Reading a Charged, Ring-Lined Surface: Binder Design Against a Sulfurimonas DUF4375 Protein

Some protein surfaces ask a binder for two things at once. This one, on a DUF4375 domain-containing protein from Sulfurimonas, has aromatic rings that invite close packing, but they are surrounded by acidic side chains, with a few basic ones mixed in. A binder needs nonpolar bulk that fits among the rings and charges that pair with the acids, without placing like charges side by side.

Target sequence: MSLDLSVRYYSESKIDTSKYKGADLGEYFDEYDEEDYLDEHSVSVDYRLVISAIEEESRLMCMQLNVSSILSILTCFEGWSGFNGESYVISNTGNELVFEKGFDETEVVAQLKEKDLQRYKDDVHRSYDELEKYLQRDRSNYIANKNFVILEMLKDLLIHKDSQIYADFD

Starting binder, 86 residues: NDFGLSFEGLSPEEQATQARLLAQIDALEPVKRAIKSQMYKVLRAMFKNKGDEELMAELKARFKELDAQKKAVINAILDLIDQLFQ

Modelled complex:
Amino acid sequence: MSLDLSVRYYSESKIDTSKYKGADLGEYFDEYDEEDYLDEHSVSVDYRLVISAIEEESRLMCMQLNVSSILSILTCFEGWSGFNGESYVISNTGNELVFEKGFDETEVVAQLKEKDLQRYKDDVHRSYDELEKYLQRDRSNYIANKNFVILEMLKDLLIHKDSQIYADFD
Amino acid sequence: NDFGLSFEGLSPEEQATQARLLAQIDALEPVKRAIKSQMYKVLRAMFKNKGDEELMAELKARFKELDAQKKAVINAILDLIDQLFQ
């Protein structure tokens, strides 16, 4: 089964784009313009999770890179079982992070303030540091590089109030 | 192929069926990407125009229509994948 994740960050404030230049943002370069994936206010990343019923190494790599942890960070949803083509929006309002399921008619599924917000920040930074260490050993890993971009976007989300992430799980 | 499938031990007929299904999946992926690209452009427009209620209603309707089209393509892909693993 092919599983696609699209993560799109937007900020009203200008962002530091230098950390995204040269990153592997698009799944197929032939069909996208770099300006569609990165500008002063936005970053997008698309990636395909490898589904291999035959290749044990690919499956093991997904488990080792905490794929469920990234999904949990993006959705405030525990475990893998809820991944089913849903969309999520994370909004930084300055004092809290608001997690909504859907897009047009949304359901708030979490609101993180104070110590819950701080715990979430700690989780993002911990995941970032762990993945950075992994990438020092395996610099070309496709999944790790994509997840690293997502964690960079989450760090920008935490810095910029009036910014948001849209995550689409196909 | 992205699914790690082997053609060893398959009859010529089974190999042709598997190749056809893989080709059909490959043909649908660009369609899904094109829809997602349009959805992203609508999303950016929605963020930039938060104060315009009438335009927001139009953009949300467009996004919902595109989302339905995307889900239809995804379901078609999933059906083909199910056939690959029969």

The starting minibinder meets the target mostly through two helices. On the first, Phe47 packs on the target's Tyr10 and Gln164, Leu43 reaches Arg8, Phe103 and Tyr166, and Lys32, Lys36 and Arg44 pair with the target's Asp4, Asp170 and Asp39. On the second, Phe63 packs on Phe103 and Tyr166, while Lys70 pairs with Asp168 and Asp170. Every structure and every change in binding described here was predicted by computer; none has been confirmed by measurement. Each variant is compared with the working design, meaning the best one so far.

Binding verdict, F47R in the binder: predicted to have worsened. Phe47 sits on the first helix, against the target's Tyr10 and Gln164. With Arg there, the model settled on no reliable pose, so no new contacts can be read. A likely reason is that a charged, flexible chain is a poor replacement for a flat ring beside a tyrosine. The working design stayed as it was.

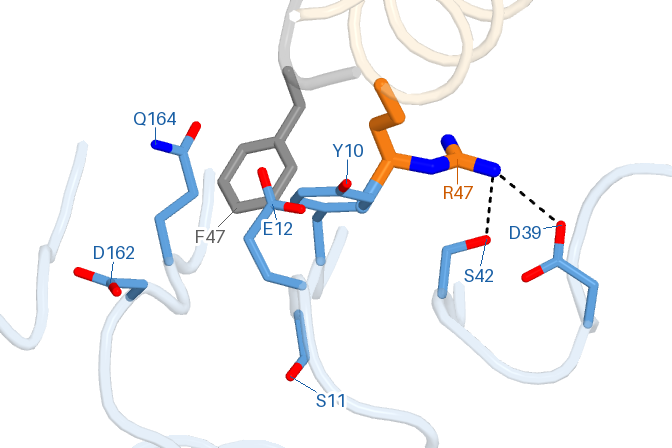
Close-up of F47R, with the old side chain in gray, the new one in orange and target residues including Tyr10, Glu12 and Gln164 in blue. The close-ups each come from a single predicted structure, whose polar contacts are dashed; the text goes by what most predictions agree on, which may be fewer bonds.

Incorporating F47L was predicted to reduce affinity. This substitution kept position 47 nonpolar but removed the ring that had packed on the target's Tyr10 and Gln164. Again the modelled pose was unreliable. Leu is smaller than Phe and not aromatic, which may be why greasiness alone was not enough. Phe47 was kept.

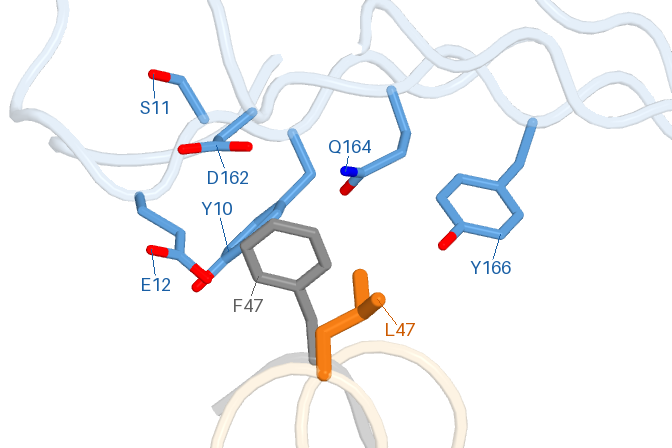
Close-up of F47L, with target residues including Tyr10, Gln164 and Tyr166.

A note on R33L: predicted binding stayed about where it was. Arg33, on the first helix, packed on the target's Tyr28, and Leu33 did the same. Elsewhere, the binder's Asp2 lost its salt bridge with the target's Arg48, while Arg44 gained a hydrogen bond to Ser42 and Lys64 a contact with Asp104. The shared packing on Tyr28 probably explains the small effect. The substitution was not carried forward.

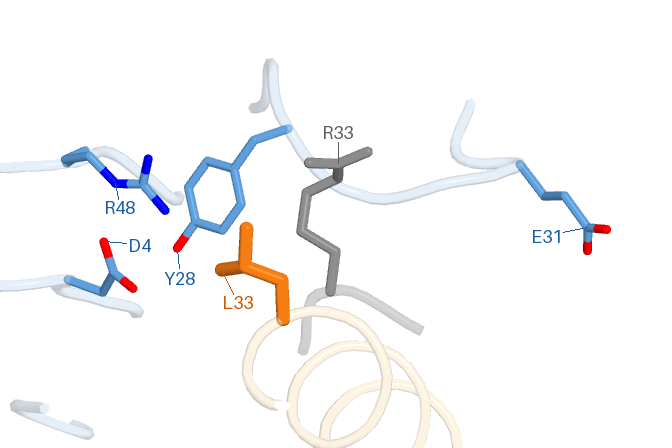
Close-up of R33L, with target residues Asp4, Tyr28, Glu31 and Arg48.

The E29D + R33Q + K41A mutant was expected to bind the target less avidly than the working design. Glu29 had formed a salt bridge with the target's Arg48 despite sitting near the like-charged Asp4, Arg33 had packed on Tyr28, and Lys41 had only grazed Asp36. None of the replacements had a dependable modelled contact. Asp keeps the charge of Glu on a shorter chain, and Ala removes the charge of Lys, so either could have contributed, but the three changes cannot be separated. The working design was unchanged.

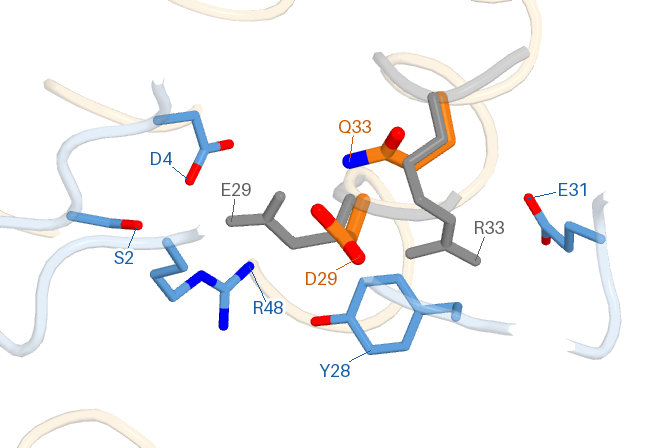
Close-up of R33Q and E29D, laid onto the earlier design's pose, with target residues including Asp4, Tyr28 and Arg48.

Let's talk about D2Q + K60R + K70Y. Together they were predicted to hurt binding badly. Asp2 had paired with the target's Arg48, and Lys70, on the second helix, with Asp168 and Asp170; Lys60 had made only slight contact with Asp104. The new pose was too uncertain to interpret. Gln2 and Tyr70 both gave up charges that had faced opposite charges, a plausible cause, though no single substitution can be blamed. None was kept.

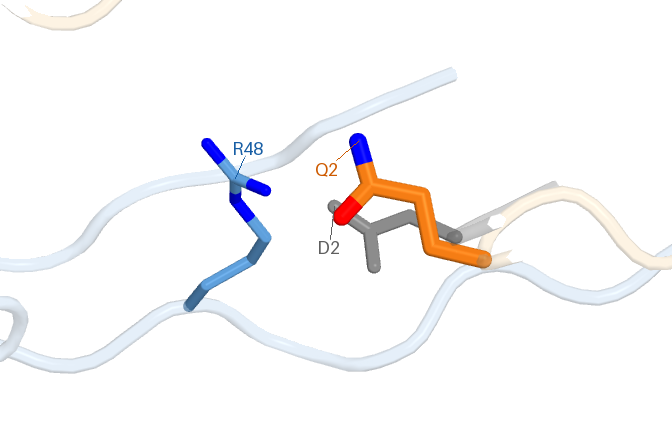
Close-up of D2Q, laid onto the earlier design's pose, with target residue Arg48.

Binding verdict, K60F in the binder: worsened, according to the prediction. Lys60, on the second helix, had lightly touched the target's Asp104, whereas Phe60 packed on Phe103. Lys64 also gained a contact with Asp104, but Tyr40 lost its hydrogen bond to Ser44. The added ring contact makes the loss hard to explain from contacts alone; giving up a positive charge near an acid may have mattered. Lys60 stayed.

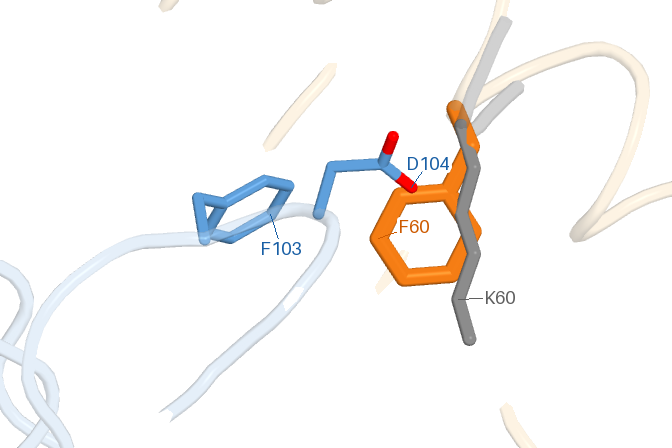
Close-up of K60F, with target residues Phe103 and Asp104.

Incorporating F47W was predicted to boost affinity. Phe47 had packed on the target's Tyr10 and Gln164. Trp47 kept both contacts, added Arg8 and Tyr9, and formed a hydrogen bond to Gln164. Tyr40 lost its hydrogen bond to Ser44, while Asp2, Arg44 and Lys64 gained contacts with Val50, Asp36 and Asp104. The larger aromatic surface probably suits this ring-lined spot. F47W was carried forward into the working design.

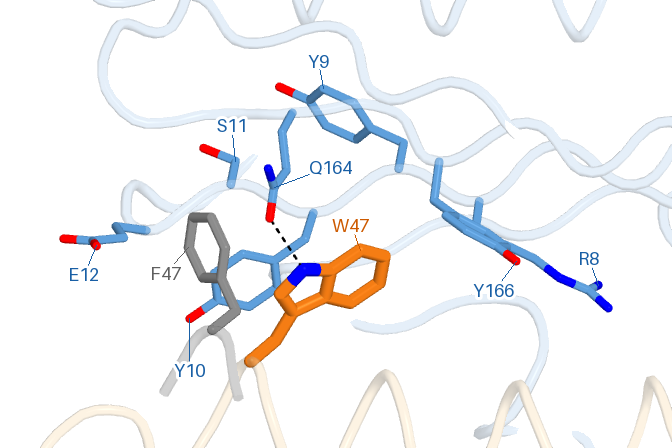
Close-up of F47W, with target residues including Arg8, Tyr9, Tyr10 and Gln164.

A note on R33Q, now tried alone: predicted binding stayed roughly level. Arg33 had packed on the target's Tyr28 while lying near the like-charged Arg48. Gln33 instead made a hydrogen bond to Asp4, and Lys36 gained a salt bridge with the same residue. In exchange, Asp2 lost its pairing with Arg48, Arg44 its contact with Asp36, and Lys70 its packing on Asp170. These gains and losses may simply have offset each other. Arg33 remained for the time being.

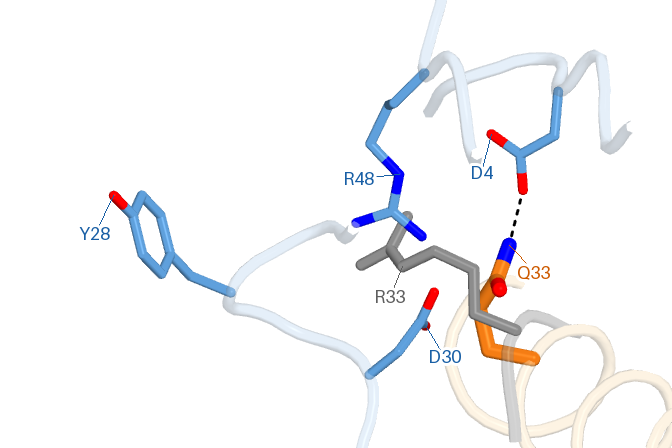
Close-up of R33Q, with target residues Asp4, Tyr28, Asp30 and Arg48.

The R33Q + S37K + L43V mutant was expected to bind the target more avidly than the working design. Gln33 again hydrogen-bonded to the target's Asp4. Ser37 had packed on Glu31 and Tyr32, while Lys37 had no lasting contact. Leu43 had touched Arg8, Phe103 and Tyr166; the smaller Val43 touched Tyr10, Phe103 and Tyr166. The whole pose also shifted, with Lys32 now pairing with Asp170 rather than Asp4. Since R33Q alone had changed little, the gain probably depended on the other two substitutions or on the combination, but which one is unresolved. All three joined the working design.

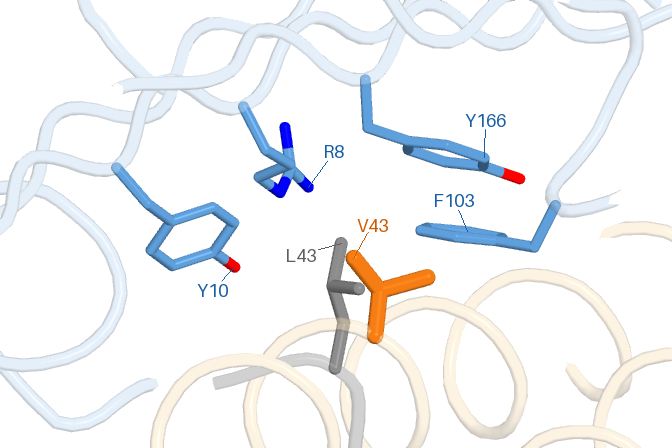
Close-up of L43V, with target residues Arg8, Tyr10, Phe103 and Tyr166.

Let's talk about M39G. It was predicted to hurt binding severely. Met39, on the first helix, had made only slight contact with the target's Tyr166, and the glycine variant gave no trustworthy pose. Such a small contact does not account for so large a drop. Glycine has no side chain beyond a hydrogen, so the loss of bulk may have disturbed more than that one touch. Met39 was retained.

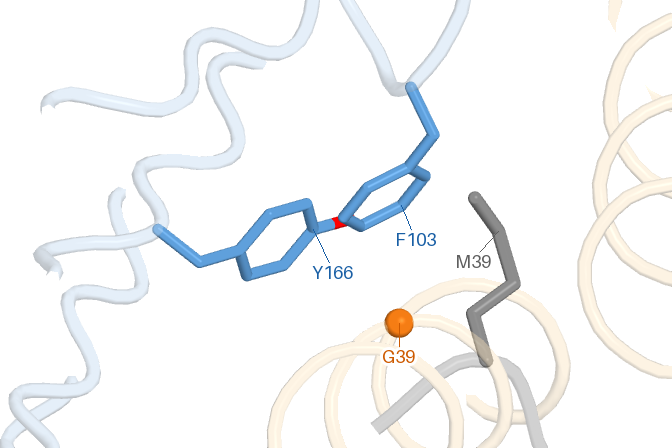
Close-up of M39G, with target residues Phe103 and Tyr166.

Binding verdict, E29R + P30V + Y40F + M46Q in the binder: steady, by prediction. Arg29 formed a salt bridge with the target's Asp4 but lay close to the like-charged Arg48. Position 30 had no steady contact before or after. Tyr40 had hydrogen-bonded to Ser6 and Asp168; Phe40, lacking the hydroxyl, packed on Arg8 and Ser44. Gln46 kept its packing on Phe103 and added a hydrogen bond to Asp104. The pose shifted as well, and gains and losses seem to have roughly balanced. The working design did not change.

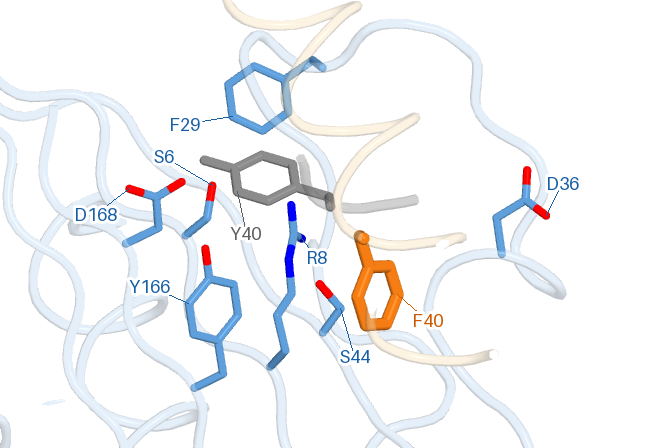
Close-up of Y40F, with target residues including Ser6, Arg8, Ser44 and Asp168.

Incorporating K36Y + V43Y + R44W was predicted to reduce affinity by a large margin. Lys36 had paired with the target's Asp4 and Asp170, and Arg44 with Asp36 and Asp39, while Val43 had nestled against Tyr10, Phe103 and Tyr166. No new contact could be modelled with confidence. Two positive charges facing acids were replaced by neutral rings, and a small side chain by a bulky one; any of these could have done the damage. All three were dropped.

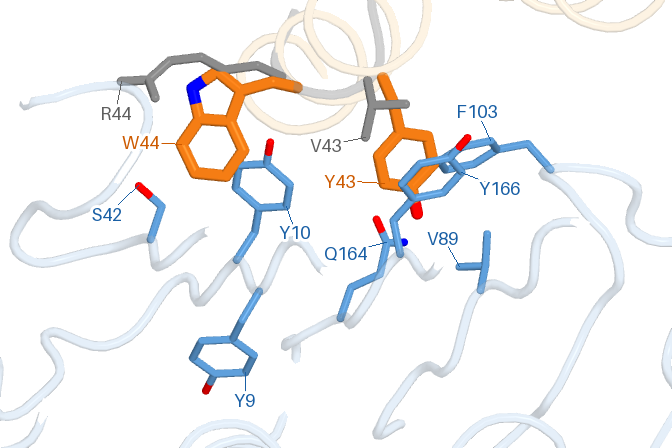
Close-up of R44W and V43Y, laid onto the earlier design's pose, with target residues including Tyr10, Phe103 and Tyr166.

A note on D2Y + K60R + F63W + K70P: predicted binding went down. Tyr2 exchanged a hydrogen bond to the target's Met1 backbone for packing on Ile51. Arg60 paired with Asp104 where Lys60 had paired with Glu105, and Trp63 kept Phe63's contacts with Gly102, Phe103 and Tyr166. Pro70 lost the salt bridge with Asp168 and the contacts with Gly85. That missing charge is a reasonable suspect, but the pose also moved and the substitutions were not separated. None was adopted.

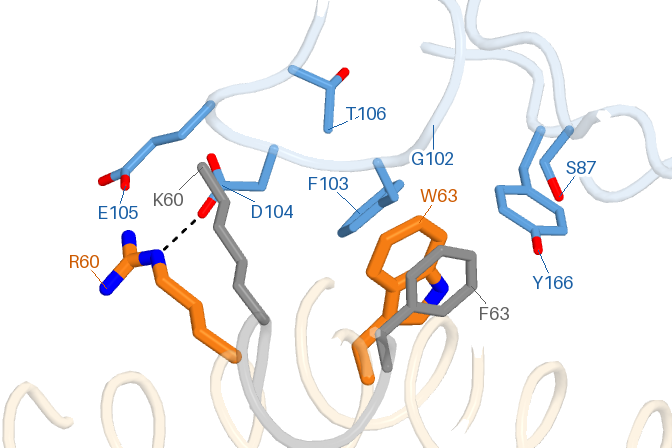
Close-up of F63W and K60R, with target residues including Phe103, Asp104, Glu105 and Tyr166.

The K37S + M39Q + V43L + W47F mutant was expected to bind the target far less avidly than the working design. Phe47 kept the contacts with the target's Tyr10 and Gln164 but lost those with Ser11 and Glu12. Leu43 no longer packed on Tyr10, Gln39 only brushed Asp168, and Ser37, like Lys37, had no steady contact. The smaller ring at 47 fits the decline, though new salt bridges from Lys32 and Lys64 did not prevent it, and the blame cannot be divided. The working design was kept.

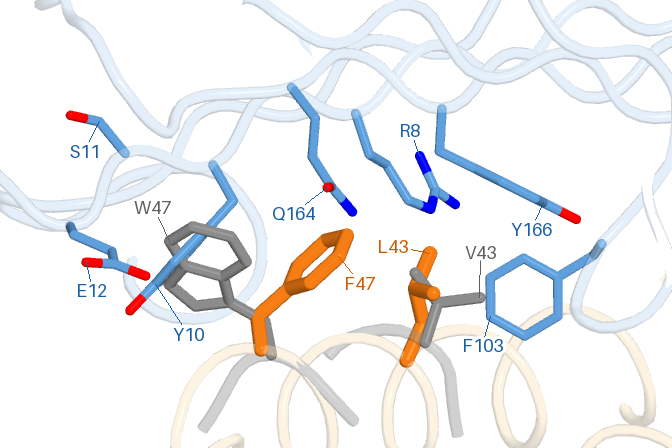
Close-up of W47F and V43L, with target residues including Tyr10, Glu12, Phe103 and Gln164.

Let's talk about D2E + F3Y + K50R + K70R. The set was predicted to help binding to the target. Glu2 and Tyr3 made only light contact near Met1, Arg50 kept Lys50's salt bridge with Glu12, and Arg70 paired with Asp170 where Lys70 had paired with Asp168. Lys32 gained a salt bridge with Asp4, while Lys36 lost one with that residue and Arg44 lost one with Asp36. This mixed balance does not clearly explain the gain. Charge was preserved at 2, 50 and 70, which at least suits their surroundings. All four were carried forward.

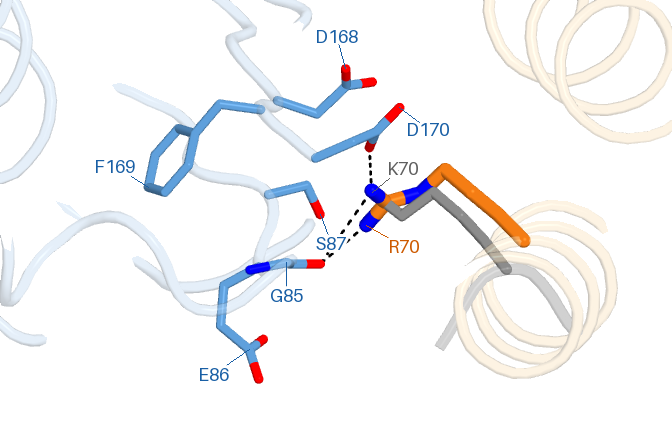
Close-up of K70R, with target residues including Gly85, Asp168 and Asp170.

Binding verdict, K64N in the binder: predicted to be steady. Lys64, on the second helix, had only skimmed the target's Asp104, and Asn64 had no lasting contact. So little was lost that a flat result is unsurprising. Lys64 stayed.

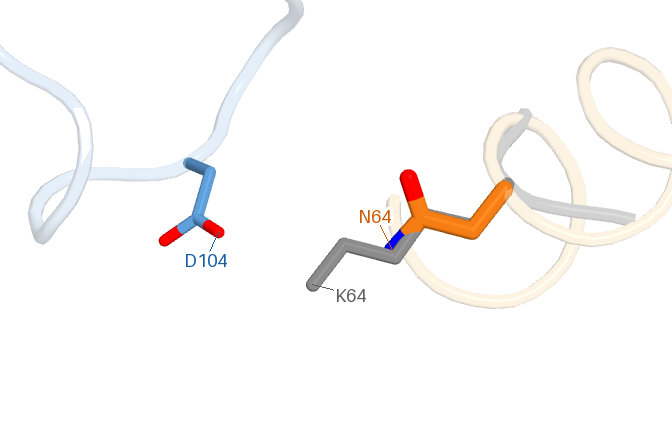
Close-up of K64N, with target residue Asp104.

Incorporating E2S was predicted to leave affinity about the same. Glu2, in the loop before the helices, had lightly touched the target's Met1 and Val50. Ser2 instead made a hydrogen bond between its own backbone and that of Met1. With weak side-chain contact to begin with, the lost charge probably cost little. Glu2 was kept.

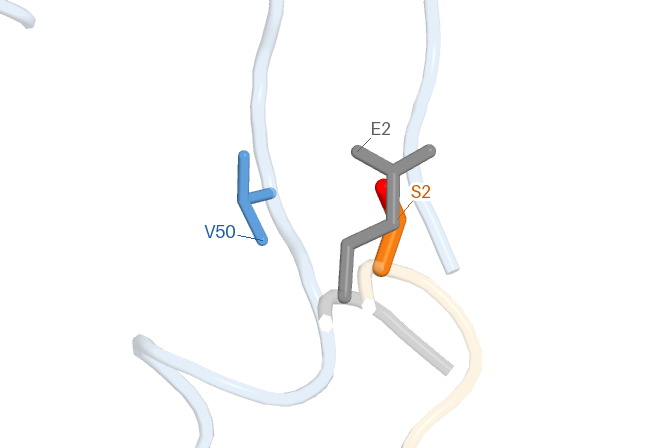
Close-up of E2S, with target residue Val50.

A note on V43F: predicted binding went down sharply. Val43 had packed on the target's Tyr10, Phe103 and Tyr166; Phe43 packed on Arg8 and Tyr166 instead. The pose shifted, and Tyr40 lost its hydrogen bond to Ser6. The larger ring was probably too bulky for this place, even with aromatic neighbors. Val43 stayed.

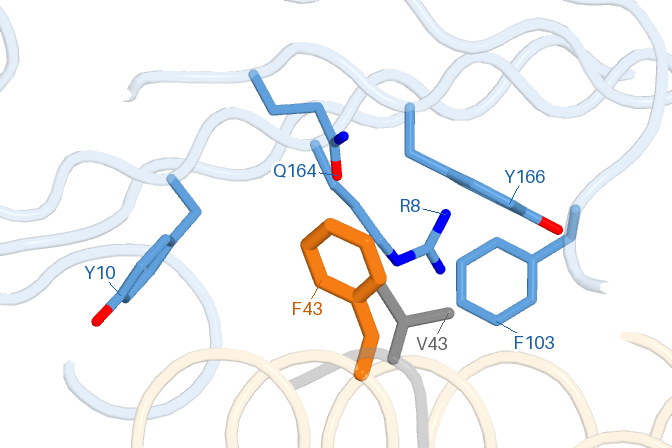
Close-up of V43F, with target residues including Arg8, Tyr10, Phe103 and Tyr166.

The best design overall was therefore the one that combined F47W, then R33Q + S37K + L43V, then D2E + F3Y + K50R + K70R. It was predicted to bind far better than the starting binder.

Final binder: NEYGLSFEGLSPEEQATQARLLAQIDALEPVKQAIKKQMYKVVRAMWKNRGDEELMAELKARFKELDAQRKAVINAILDLIDQLFQ

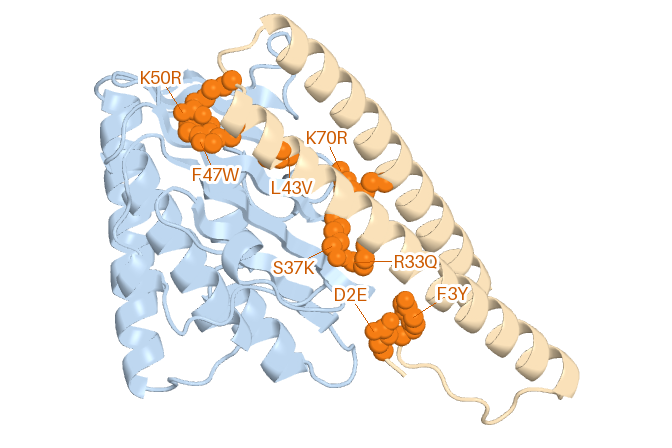
The whole final complex, with the target in pale blue, the binder in pale orange and the side chains that differ from the start as orange spheres.

What does this target want from a binder? The predictions favor a broad aromatic side chain at position 47, against Tyr10 and Gln164: Trp did better than Phe, while Leu and Arg did worse. Position 43, beside Tyr10, Phe103 and Tyr166, favors something compact. Val sits well there and Phe alone was costly; Tyr and Leu appeared only in losing combinations, so the case against them is weaker.

Around those rings, the predictions favor positive charges facing the acids: Lys32 and Lys36 toward Asp4 and Asp170, Arg44 toward Asp39, Arg50 toward Glu12, and Lys or Arg at 70 toward Asp168 and Asp170. Replacing the charges at 36, 44 or 70 with neutral side chains occurred only in losing groups, which is suggestive rather than conclusive. At position 60, Lys was favored over Phe. Met39 is best not cut back to Gly, even though its direct contact is slight.

Other places are more forgiving. Position 33 accepted Leu or Gln, each tested alone, with little change, and positions 2 and 64 tolerated the loss of a charge in the designs where that was tested singly. The advice, then, is to protect the aromatic fit at 47 and the compact fit at 43, keep positive charges opposite the acids, and use the tolerant positions for other needs.